The target is a bacterial transcriptional regulator of the ArsR family. The site of interest combines helix, loop and strand surfaces, and the binder is a 125-residue nanobody.

Target sequence: MPHRNLVAKELAGFLGVLSHPHRIHIIEELRDGERDVNSLQAALGISHSGVSQHLMLLRAHRLVNERRQGRRVFYHLLQPNTGYLVDRRDGFSGGGKHGRR

Starting nanobody: QVQLVETGGGLVQTGGSLRLSCKASGRDFSSRSMGWFRQAPGKERDFVAKILRPYDTTTYADSVKGRFTISRDNASNMVYLLMNNLKPEDTAVYYCAAVEPGGPARPSPEYYDYWGQGTQVTVSS

On the target, the site includes a largely acidic stretch from E29 to S39, strands bearing R67, Q69, F74 and H76, and a helix bearing P80. Numbering is sequential along each chain and follows no antibody scheme. All structures and effects on binding described here are computed, and none has been measured in a laboratory.

At the start, the nanobody's CDR1 loop faces target R67, Q69 and R72, while CDR2 reaches from target D32 to P80. CDR3 lies along the acidic stretch, and binder K50 and R106 both form salt bridges with target D32. Each mutant is made from, and compared with, the best design so far, called the reference.

The A105→H mutant is predicted to be a far worse binder than the reference. In CDR3, A105 forms a backbone-to-backbone hydrogen bond with target D32, but with histidine the nanobody cannot be placed reliably on the target. Such close backbone pairing may leave little room for a ring.

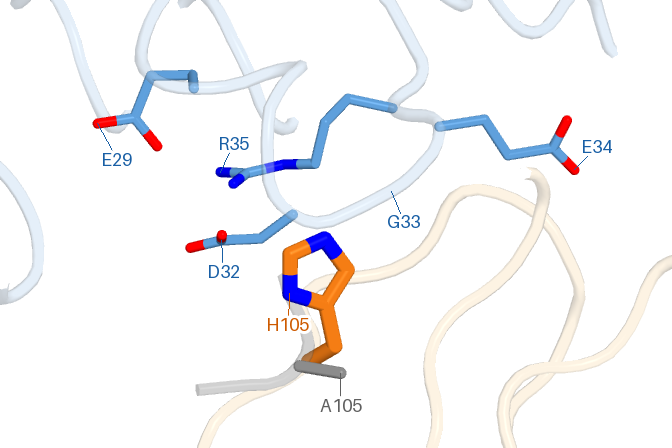
A105→H, with the old side chain in gray, the new one in orange, and target E29, D32, G33, E34 and R35 in blue. The close-ups each come from a single predicted structure, whose polar contacts are dashed; only those that persist from model to model count as bonds in the text.

For S31→F, the computed result is tighter binding. The CDR1 serine hydrogen-bonds to target R67 and Q69, whereas phenylalanine lies against R67, R68, Q69 and F74. Binder S30 also gains a backbone hydrogen bond to target R67, and binder D28 trades its salt bridge with target R72 for contact with Q69. Binder R53 loses its backbone bond to target E34 and now sits near R67. The ring's broad packing probably outweighs these costs, and this mutant becomes the reference.

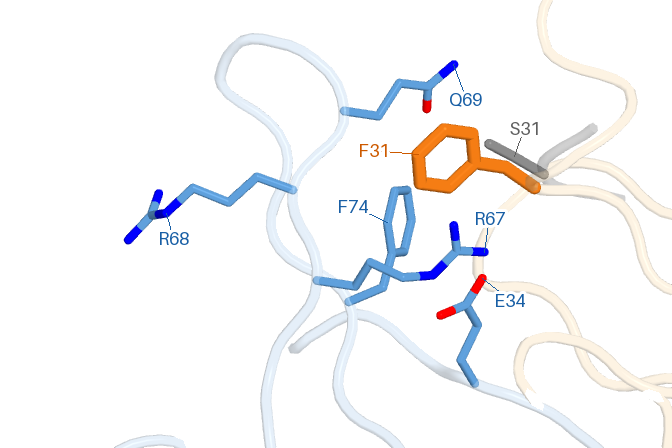
S31→F beside target E34, R67, R68, Q69 and F74.

Engineered into the reference, A105→M is expected to loosen binding. Methionine keeps the backbone bond to target D32 but adds no contact of its own. Meanwhile, binder F31 loses target R68 and F74, and binder S30 loses its bond to target R67. A longer side chain in CDR3 may disturb the fit as far away as CDR1, so alanine stays.

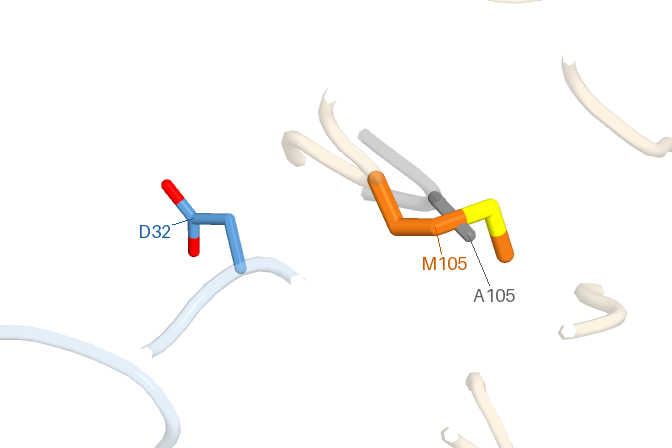
A105→M beside target D32.

Modelling places S30→D + F31→S below the reference. Serine 31 recovers its hydrogen bonds to target R67 and Q69 at the expense of the aromatic packing. Aspartate 30 might seem a natural partner for target R67, yet it only grazes that residue, and the backbone bond made by S30 disappears. The result agrees with the earlier preference for phenylalanine, although the aspartate's share is not isolated.

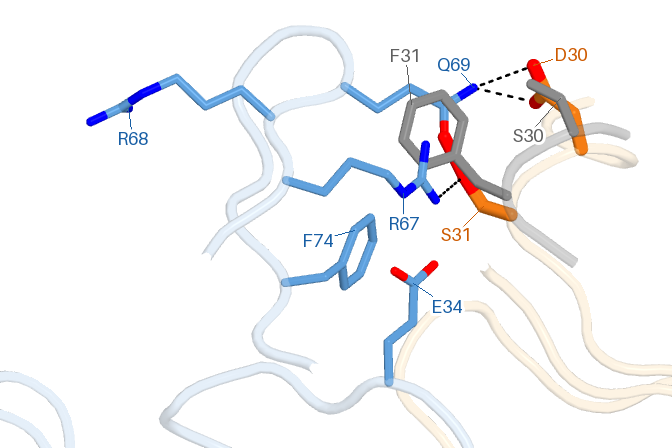
S30→D + F31→S with target E34, R67, R68, Q69 and F74.

The predicted complex bearing G102→M + G103→S is far looser than that of the reference. In CDR3, the G102 backbone hydrogen-bonds to target R35 and S39, while G103 only skims the surface. The mutant has no dependable binding arrangement. Glycine permits close approach and unusual backbone angles, which position 102 may need, but either change could be responsible.

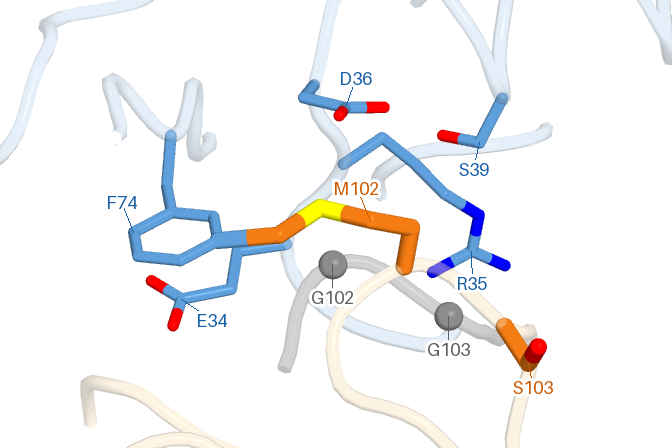
G102→M + G103→S with target E34, R35, D36, S39 and F74.

In predicted binding, L52→K falls far short of the reference. This CDR2 leucine rests against target D32 and G33, and lysine yields no convincing complex. A nearby acid evidently does not guarantee a useful salt bridge. Target D32 already pairs with binder K50 and R106, so another positive charge may crowd them while sacrificing leucine's fit.

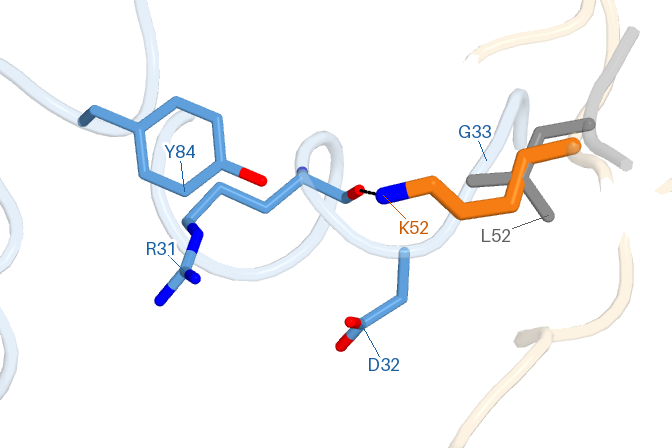
L52→K with target R31, D32, G33 and Y84.

The P54→H + A105→Y mutant looks, by prediction, like a much worse binder than the reference. Binder P54 lies against target E34, R67 and H76, and binder A105 pairs with the backbone of target D32. With both replaced, the nanobody's placement is uncertain. Tyrosine repeats the enlargement already disfavored at 105, but losing the rigid proline could also matter.

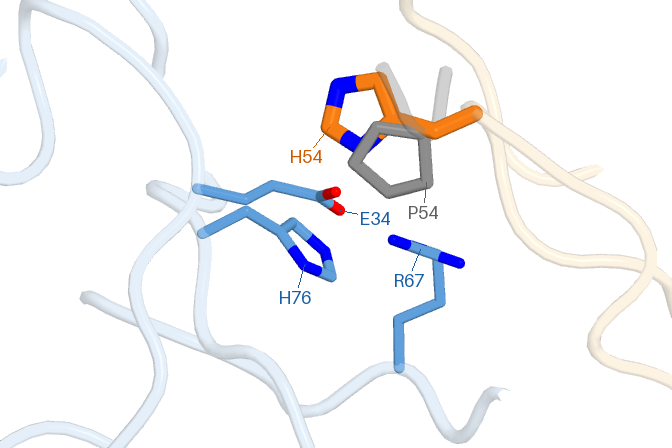
The P54→H change with target E34, R67 and H76.

For P54→H + Y55→T, computation gives much weaker binding. Besides removing the proline, this CDR2 pair removes a tyrosine that covers target H76, L78 and P80 and hydrogen-bonds to the L78 backbone. No trustworthy new contacts emerge. Both mutants containing H54 fare badly, which casts suspicion on it, although neither tests it alone.

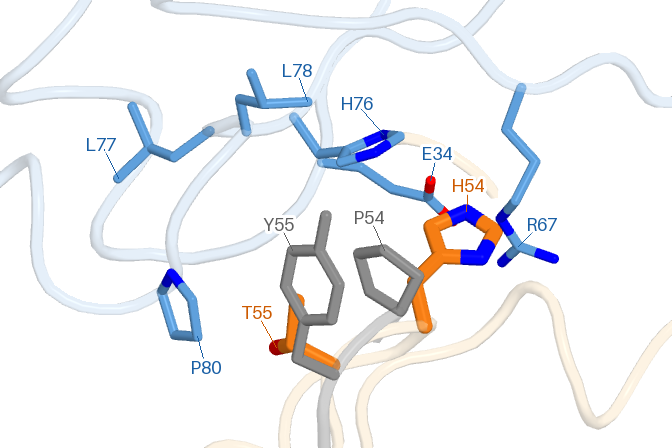
P54→H + Y55→T laid onto the reference pose, with target E34, R67, H76, L77, L78 and P80.

Introducing Y55→L + G103→T is predicted to tighten binding. Leucine retains contact with target H76 and P80 but gives up L78, and binder T57 now reaches target P80. Threonine 103, like the glycine before it, only brushes the target, while binder G102 loses its hydrogen bonds to target R35 and S39. Leucine may suit the ring surfaces it meets, but the contacts do not clearly explain the gain, and neither change can be credited alone. Both enter the new reference.

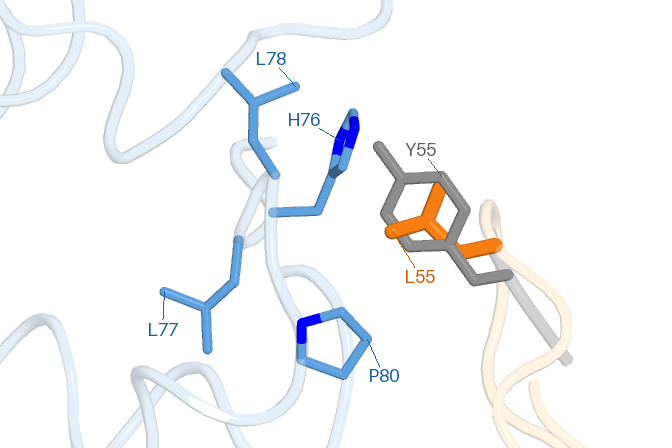
The Y55→L change with target H76, L77, L78 and P80.

The prediction for R53→T places it above the reference. The CDR2 arginine holds a positive charge close to target R67, whereas threonine is neutral and hydrogen-bonds to target E34. Relief of repulsion and the new bond plausibly both contribute. This change is carried forward.

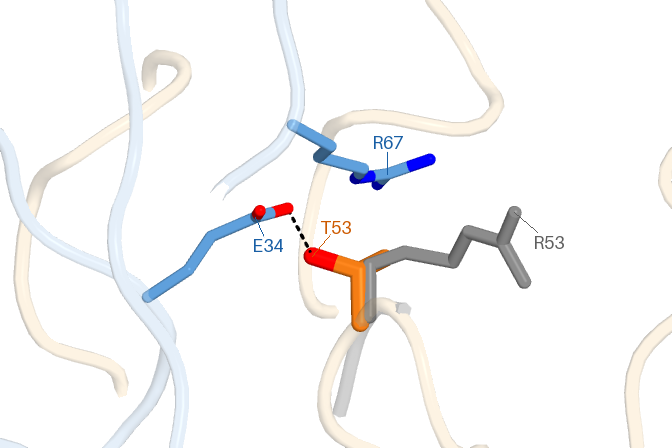
R53→T with target E34 and R67.

With T57→L, the modelled complex is likely looser than with the reference. Either side chain at this CDR2 position touches target P80, so the larger, more hydrophobic one gains no new partner. The contacts do not explain the decline, and threonine stays.

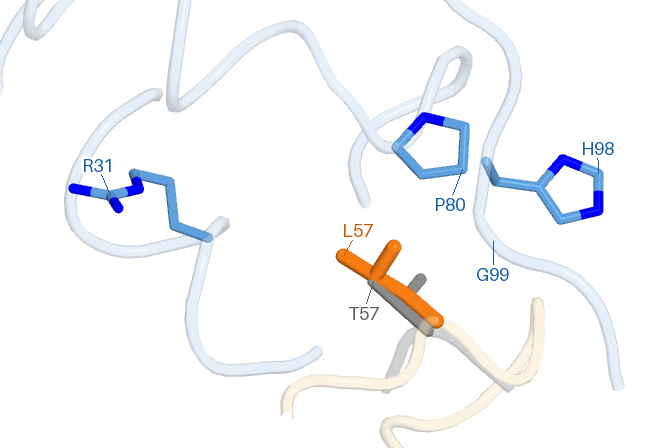
T57→L with target R31, P80, H98 and G99.

The F31→I mutant's computed binding greatly underperforms the reference. Phenylalanine spreads across target R67, R68, Q69 and F74, but isoleucine makes only glancing contact with E34, R67 and Q69. Binder D28 also loses a hydrogen bond to target Q69. Hydrophobicity alone seems insufficient here, probably because a branched side chain cannot match the reach and flat face of the ring.

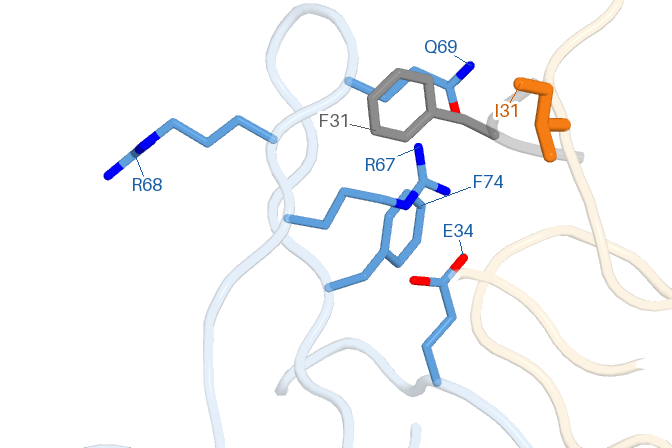
F31→I with target E34, R67, R68, Q69 and F74.

The P54→K mutant is expected to be a far worse binder than the reference. Proline's packing against target E34, R67 and H76 gives way to a complex with no well-defined geometry. Lysine could in principle pair with E34, but it would also approach the positive R67 and make the loop more flexible. This single change supports the inference that the proline itself matters.

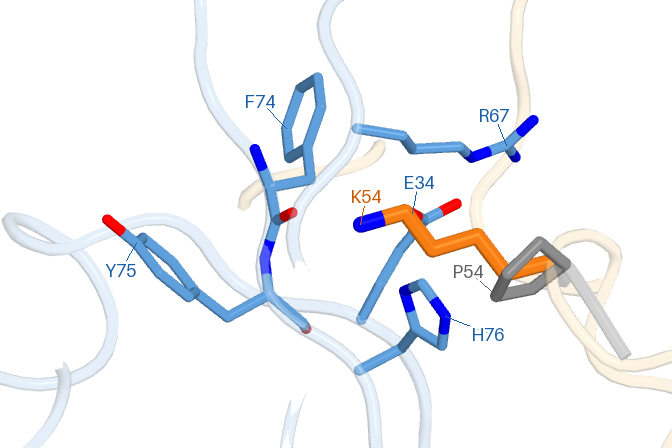
P54→K laid onto the reference pose, with target E34, R67, F74, Y75 and H76.

Weaker binding is computed for S30→K. Serine and lysine make the same backbone hydrogen bond from CDR1 to target R67, so no lost contact accounts for the difference. An added positive charge near that arginine is one possible cause.

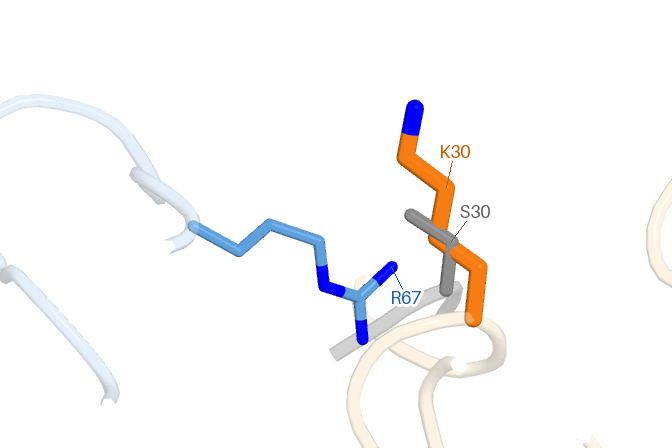
S30→K beside target R67.

Built into the reference, L52→F sharply loosens predicted binding. Leucine fits against target D32 and G33, whereas phenylalanine leaves the nanobody without a credible placement. Since both a charged and an aromatic replacement fare badly, this position probably depends on leucine's size and shape.

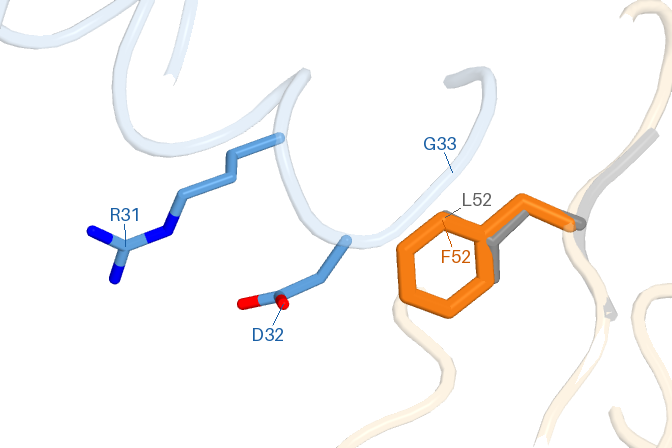
L52→F with target R31, D32 and G33.

Modelling puts T57→V about level with the reference. Valine resembles threonine in shape but has a methyl in place of the hydroxyl. The contact with target P80 is lost, no consistent contact replaces it, and the nanobody shifts on the target. That contact may therefore be dispensable, but with no clear gain the reference keeps threonine.

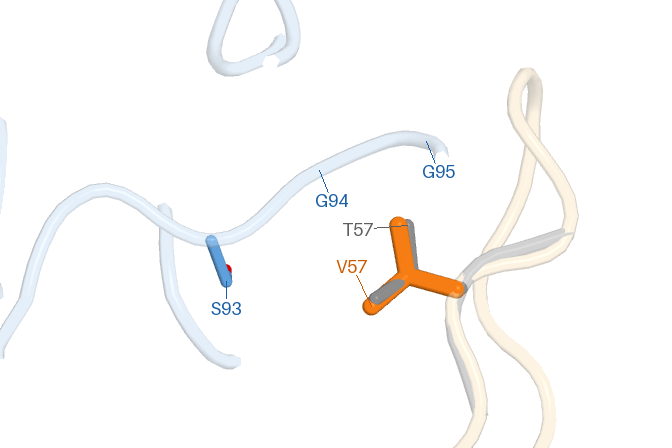
T57→V with the old binder laid onto the new pose, alongside target S93, G94 and G95.

The best design overall carries S31→F + R53→T + Y55→L + G103→T. It is predicted to bind far better than the starting nanobody, with moderate confidence in the modelled interface.

Final sequence: QVQLVETGGGLVQTGGSLRLSCKASGRDFSFRSMGWFRQAPGKERDFVAKILTPLDTTTYADSVKGRFTISRDNASNMVYLLMNNLKPEDTAVYYCAAVEPGTPARPSPEYYDYWGQGTQVTVSS

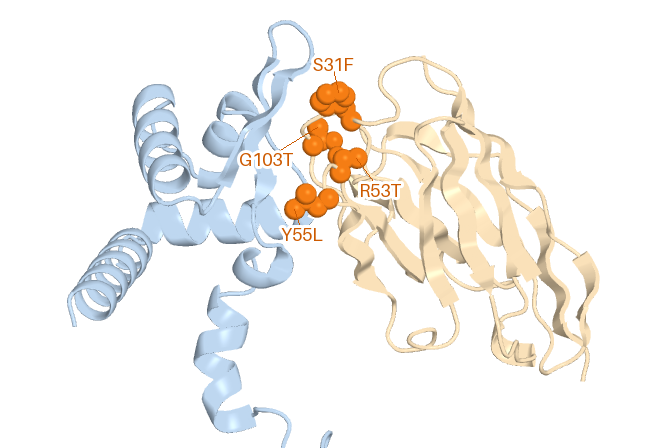
The whole final complex, with the target in pale blue, the binder in pale orange and the side chains that differ from the start as orange spheres.

Against this target, the predictions favor an aromatic ring at binder position 31, where phenylalanine covers target R67, R68, Q69 and F74. In CDR2 they favor leucine at 52 against target D32 and G33, a small neutral hydrogen-bonding residue at 53 facing target E34, and proline at 54. Leucine at 55, against target H76, and threonine at 103 are supported only as a pair.

Along the target's acidic stretch, the favored design keeps salt bridges from binder K50 to target D32 and from binder R106 to target E29 and D32, although no mutant tests them. It also keeps small residues where the CDR3 backbone meets the target: A105 bonds to target D32, and G102 again bonds to target S39 in the final model. The predictions argue against larger side chains at binder positions 105 and 57, an aromatic ring at 52, replacing G102 and G103 together with methionine and serine, and positive charge at 30, 52, 53 or 54.